Substitutions in a minibinder against a bacterial ASCH domain-containing protein

Target, a bacterial ASCH domain-containing protein: MVDFEIDKGWDNNMNHLAIMNKKKKFIEMILSGEKTIESRWYVNKISPWNKIRKGETVWFKDSGEKVTAKAKVSNVIQFDNLTPSKILEILKLYGKEIGFKEDKYEEWIKSCSNKHYCILVFLSNPKSVEPFEIDKTGFGISSAWISIENINKLRK

Starting binder: QLSESDIKFNRQIAIAAVAKAKGLSNDEIIELFNMKEKMSAEKFREALEKMKNAKTFEEMKKIAEEVAQ

This is the structural model for those sequences.
Amino acid sequence: MVDFEIDKGWDNNMNHLAIMNKKKKFIEMILSGEKTIESRWYVNKISPWNKIRKGETVWFKDSGEKVTAKAKVSNVIQFDNLTPSKILEILKLYGKEIGFKEDKYEEWIKSCSNKHYCILVFLSNPKSVEPFEIDKTGFGISSAWISIENINKLRK
Amino acid sequence: QLSESDIKFNRQIAIAAVAKAKGLSNDEIIELFNMKEKMSAEKFREALEKMKNAKTFEEMKKIAEEVAQ
């Protein structure tokens, strides 16, 4: 008989849903191994600041689409008090693994003029998953990142 | 004057630049960040210079561990 298992992530307490810009094709880059770092840049200290740890699972979806991939958090680096020069140094070291093109660094730095916090989430073991829809009811419309103990609570 | 956050940032970037030039993986580089945050600038420069001269990740890790206390 066909046994349908709902993918529950790895053996850790927290799961994270990362919502991606579809136009950037970052999920394809994650699955190919070209992108091994997911970066998030914030005006203020908001989730997942200080709340994402090694061993946890990140689930990926493009905006308006189903969840199609997951990866394990292998490490996390957080930066605060960002300035344009700090952002440039981060991009020089990590920009390729984040999936940014070097000729776009100046544009990115300008777009981050009011961003003071960066989280680099290092990814391992990227995998495609059986696509599923997300119900974000109760999690706020502005969030592009949701942390939750059980990803299945978000399933439609 | 530099904040504690600025000092930590500068030190992480310096370690990462040295370690990447030696071909270390990101996981190995992050292990080197365990250096004592409040060490003096002079002690940090000495540690960084030792890391520049080190031949292996294990040598660099030992340098970082010596100053973690």

Every structure and outcome below reflects a computed prediction of the interface, not a laboratory measurement.

1. The first candidate changed F to Y at position 9 of the starting binder, the initial template. F9, in helix 1, lay against target F79, K86, E89 and I90. The Y9 variant was predicted to bind far less strongly. It could not be placed reliably on the target. Tyrosine adds only a hydroxyl, so this site probably had no room or no hydrogen-bond partner for a polar ring tip.

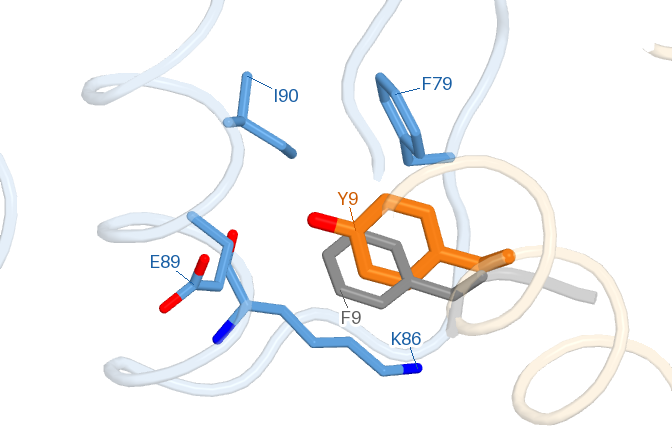
F to Y at binder position 9, overlaid on the template's pose, with the old side chain gray, the new one orange and target F79, K86, E89 and I90 blue. Dashes in these pictures mark polar contacts in a single prediction; some don't hold up in repeat predictions, and the text doesn't count them.

2. Next came S to W at position 5, in helix 1, where serine hydrogen-bonded to target D80 and N81. With W5, the binder's modelled hold on the target loosened. Tryptophan rested against D80 without either hydrogen bond, while binder D27 gained one to target S74. A small hydroxyl side chain seemed to suit this polar patch better than a bulky ring.

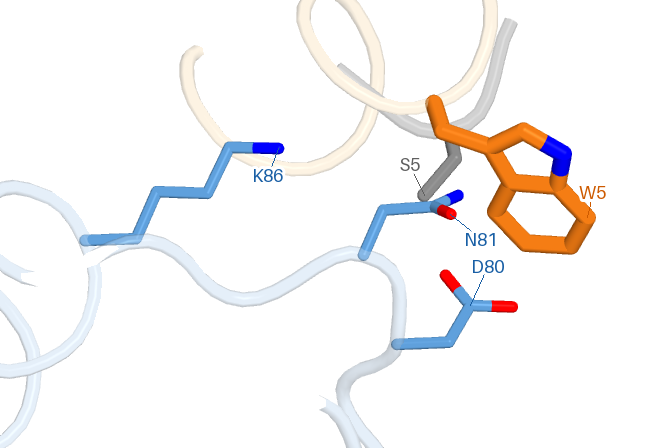
S to W at binder position 5, with target D80, N81 and K86.

3. This candidate paired Q to I at position 12 with K to Y at position 20, both in helix 1. Q12 grazed target I77 and F79. K20 lay against target L93, hydrogen-bonded to its backbone and formed a salt bridge with target E97. Incorporating the pair was expected to reduce affinity sharply. No dependable binding arrangement emerged. Losing lysine's charge beside E97 was a plausible cause, though neither substitution was tested alone.

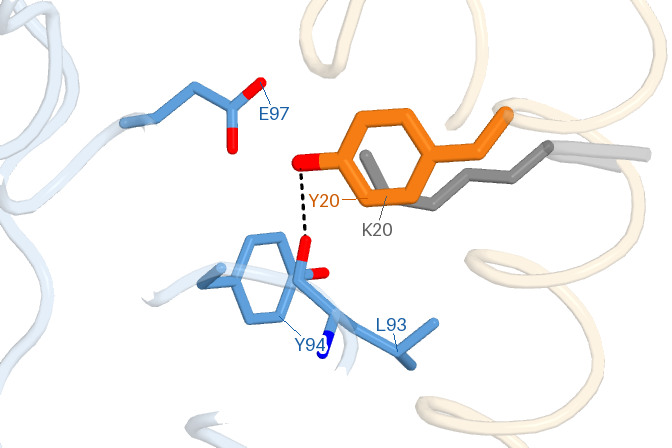
K to Y at binder position 20, with target L93, Y94 and E97.

4. Three substitutions went in together: D to N at position 27 and I to A at position 29, in helix 2, and E to K at position 37, in a loop. D27 hydrogen-bonded to target N75, and the others had no lasting target contact. Here the substitutions raised predicted binding, and the candidate became the template. N27 kept the bond to N75, while A29 and K37 stayed off the interface. The binder's net charge became more positive, but the contacts did not explain the gain.

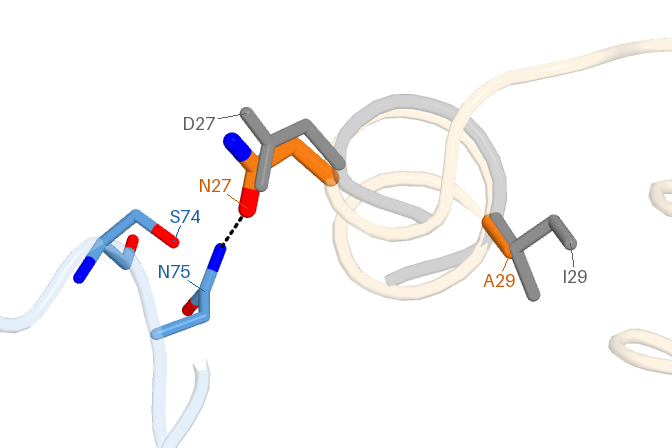
D to N at binder position 27 and I to A at position 29, with target S74 and N75.

5. The next set was S to Y at position 5, D to E at position 6 and I to N at position 30. In helix 1, S5 hydrogen-bonded to target D80 and N81, and D6 formed a salt bridge with target K86. In helix 2, I30 nestled against target N75, I77 and F122. The set badly hurt computed binding, leaving the binder's placement uncertain. A ring at position 5 had already been unfavorable, and asparagine probably matched the hydrophobic I77 and F122 poorly, but the effects could not be separated.

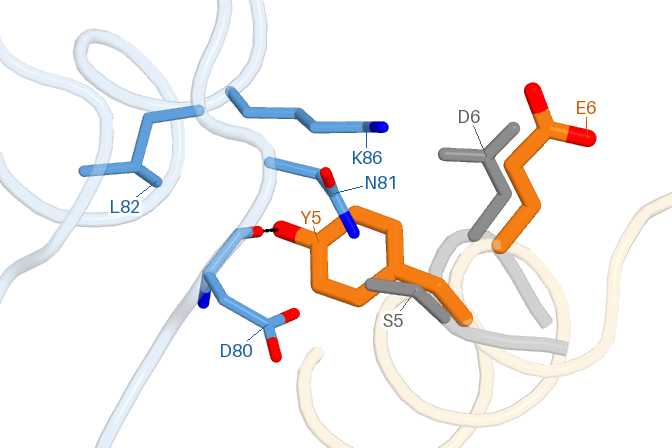
S to Y at binder position 5 and D to E at position 6, with target D80, N81, L82 and K86.

6. This candidate changed I to K at position 13, in helix 1, where isoleucine sat against target E89 and L93. The K13 variant was predicted to bind much less strongly. Lysine formed a salt bridge with E89 but gave up the packing, the binder shifted, and its A16 came against L93. The new charge pair apparently could not replace a nonpolar contact.

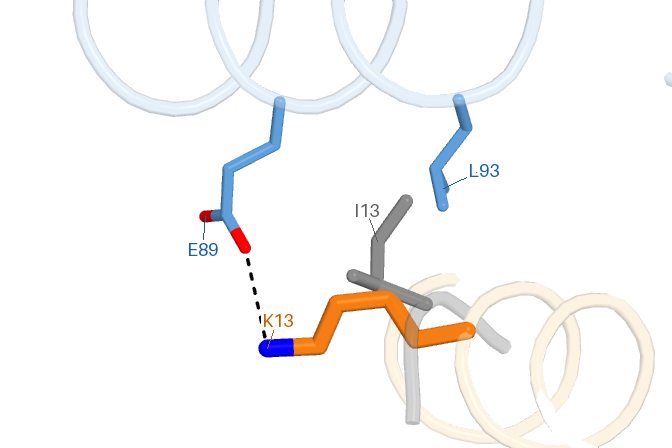
I to K at binder position 13, with target E89 and L93.

7. The substitution was N to R at position 26, in helix 2. N26 hydrogen-bonded to target E97 and touched target F122. With R26, the modelled hold loosened greatly. Arginine only brushed target N75, and the binder moved. Its K8, Q12 and I13 found new contacts with target D80, the Q78 backbone and F79, respectively, while its S5 and N27 lost their hydrogen bonds. Arginine was probably too long for the space asparagine had filled.

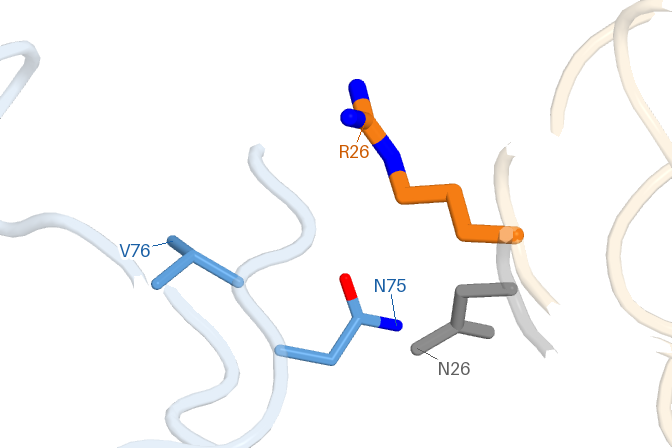
N to R at binder position 26, with the template overlaid on the candidate's pose and target N75 and V76 drawn.

8. Next was K to G at position 38, a loop residue with no persistent target contact. Here the substitution raised computed binding, and it was carried into the template. G38 made no lasting contact either, so the interface offered no explanation. Glycine allows backbone angles that other residues disfavor and may have eased the loop.

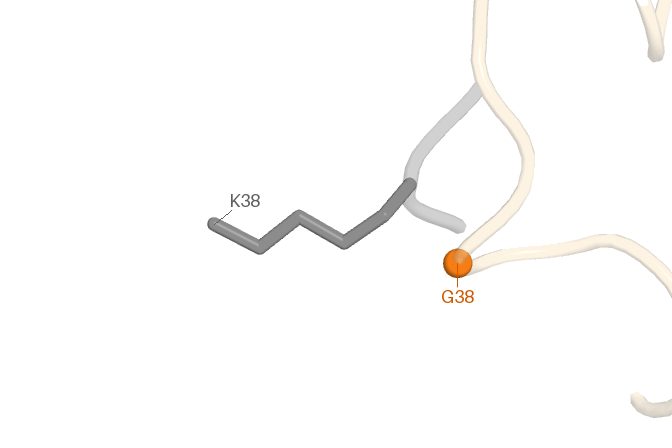
K to G at binder position 38, with no target residue near enough to draw.

9. This candidate combined F to Q at position 9, K to W at position 20 and N to S at position 27. F9 sat among target F79, K86, E89 and I90, while K20 and N27 hydrogen-bonded to the target's L93 backbone and N75, respectively. Incorporating all three was expected to cut affinity severely. The binder found no convincing position. Removing the phenyl ring was a likely contributor, given the sensitivity of position 9 in candidate 1, though the other substitutions may also have mattered.

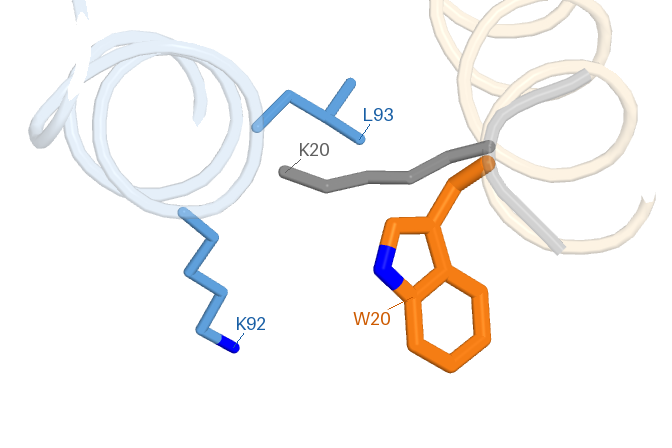
K to W at binder position 20, overlaid on the template's pose, with target K92 and L93.

10. The substitutions were I to V at position 15, in helix 1, and N to D at position 27 and F to Q at position 33, in helix 2. Only N27 had a steady target contact, its hydrogen bond to N75. The combination left predicted binding about the same, and the template was retained. D27 kept that bond, V15 stayed clear, and Q33 skimmed target I77 and Y94. Binder S5 lost its hydrogen bonds and I13 its contact with target E89, which suggested that those interactions were dispensable here or were offset by other changes.

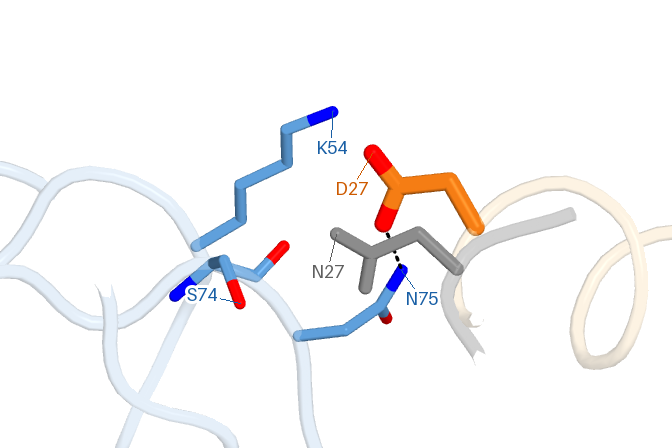
N to D at binder position 27, with target K54, S74 and N75.

11. This candidate carried A to P at position 21, in helix 1, and N to K at position 53, in helix 3. Neither original residue consistently touched the target. The double variant was predicted to bind more strongly and became the template. Both new residues also stayed off the interface, and binder S5 stopped packing against target N81 while keeping its hydrogen bonds. The contacts did not account for the gain. An effect on helix shape or overall charge was possible, but neither substitution could be credited alone.

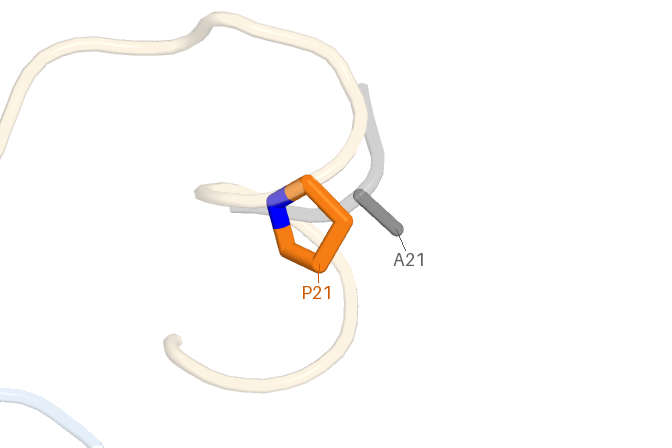
A to P at binder position 21, with no target residue near enough to draw.

12. Next came A to L at position 16, in helix 1, where alanine rested on target L93. With L16, the modelled hold loosened markedly. Leucine reached both L93 and Y94 of the target, while binder I13 lost its contact with target E89. Although it touched more of the target, the larger side chain probably crowded a closely fitting spot.

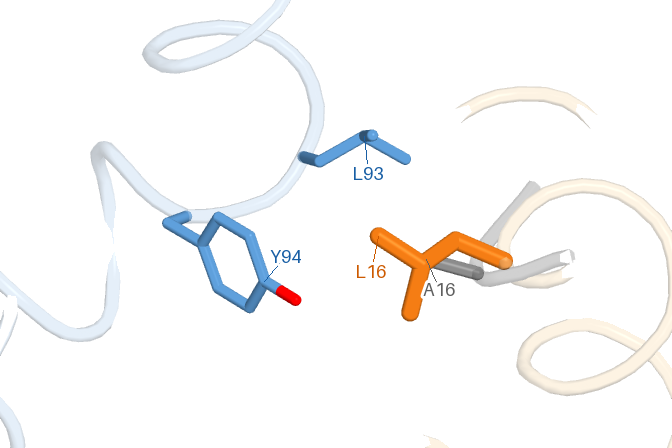
A to L at binder position 16, with target L93 and Y94.

13. The substitution was R to E at position 45, in helix 3, where arginine had no regular target contact. Incorporating E45 was expected to leave affinity roughly unaltered, and it was not kept. Glutamate likewise stayed away from the target. Tolerance of this charge reversal argued against net charge as a simple explanation for the earlier gains.

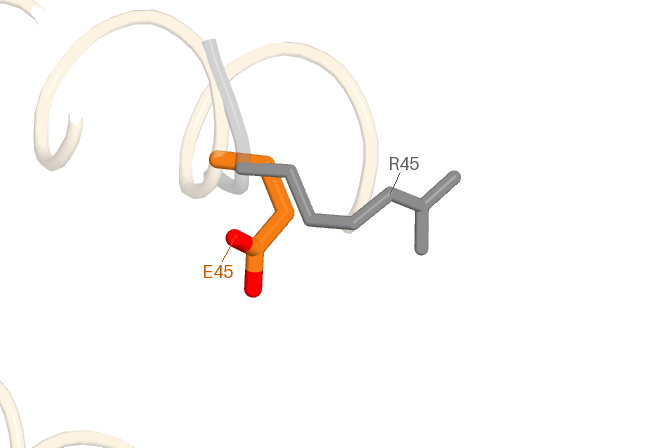
R to E at binder position 45, with no target residue near enough to draw.

14. This candidate changed I to N at position 13, where isoleucine lay against target E89 and L93. Here the substitution lowered computed binding steeply. No trustworthy complex was obtained. Asparagine is close to isoleucine in size but polar, so together with the lysine result it pointed to a need for hydrophobic packing beside L93.

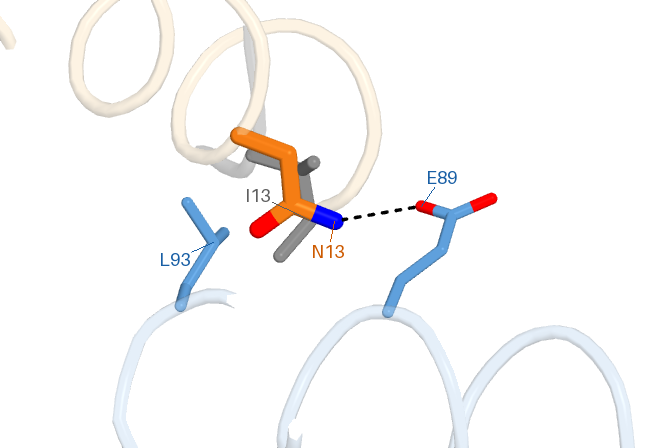
I to N at binder position 13, with target E89 and L93.

15. The next combination was F to K at position 9, K to Q at position 20 and I to A at position 30. On the target, F9 contacted F79, K86, E89 and I90; K20 engaged the L93 backbone and E97; and I30 met N75, I77 and F122. The combination greatly hurt predicted binding, and the binder could not be positioned with confidence. Stripping two hydrophobic anchors and a salt bridge at once probably removed too much, though each one's share was unknown.

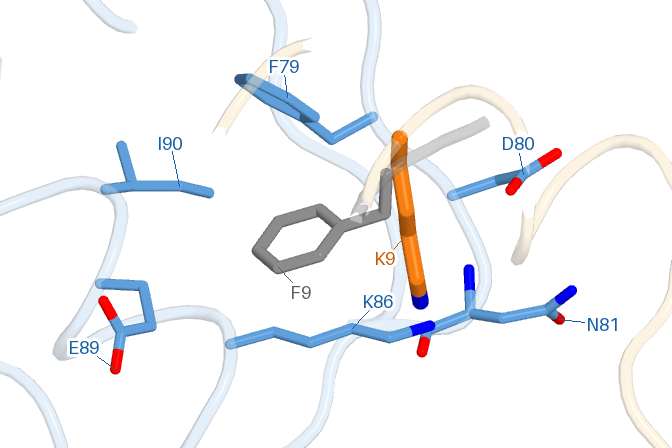
F to K at binder position 9, overlaid on the template's pose, with target F79, D80, N81, K86, E89 and I90.

16. This candidate joined S to F at position 5 with A to M at position 17, both in helix 1. S5 hydrogen-bonded to target D80 and N81, and A17 lightly touched target L93. The variant was predicted to bind far less strongly. F5 leaned on D80 without hydrogen bonds, and M17 still only grazed L93. Binder Q12 and I13 lost their packing against target F79 and E89, respectively. Added bulk may have disturbed how helix 1 sat, but neither substitution was isolated.

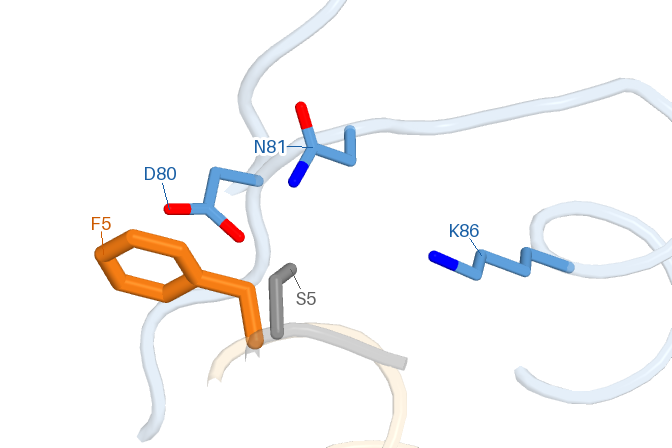
S to F at binder position 5, with target D80, N81 and K86.

The best design overall was candidate 11: QLSESDIKFNRQIAIAAVAKPKGLSNNEAIELFNMKKGMSAEKFREALEKMKKAKTFEEMKKIAEEVAQ

It carried A to P at position 21, D to N at 27, I to A at 29, E to K at 37, K to G at 38 and N to K at 53. Its interface was modelled with confidence, and its predicted binding was far better than that of the starting binder.

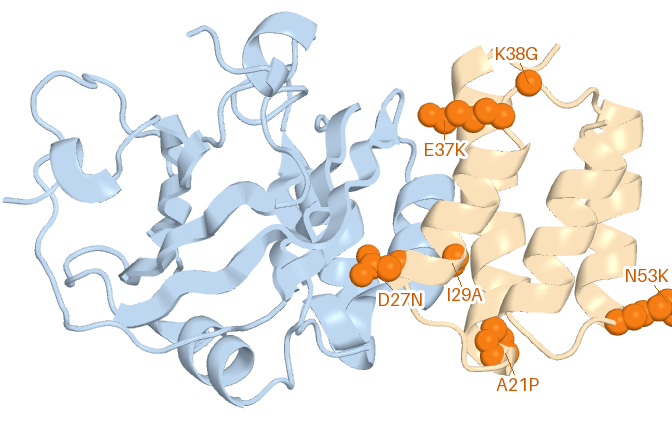
The whole final complex, with the target pale blue, the binder pale orange and the side chains that differ from the start as orange spheres.

The predictions favored a binder that covered the target's hydrophobic surface with closely fitted side chains: phenylalanine at position 9 against target F79, K86, E89 and I90, isoleucine at 13 against E89 and L93, and a small alanine at 16 against L93. Binder Q12, against target I77 and F79, and binder I30, against target N75, I77 and F122, extended this packing, though neither was changed alone. Around it, the favored design placed polar groups: S5 at target D80 and N81, an acidic D6 at target K86, a basic K20 at target E97 and the L93 backbone, and a compact N26 at target E97, Y94 and F122. Either N or D at position 27 could hydrogen-bond to target N75.

The predictions disfavored a hydroxyl on the ring at position 9, polar or charged residues at 13, larger side chains such as leucine at 16 or arginine at 26, and aromatic rings at 5. Replacing K20 also fared poorly, though always alongside other substitutions. The computed gains came from candidates that preserved the central contacts and mostly altered residues off the interface.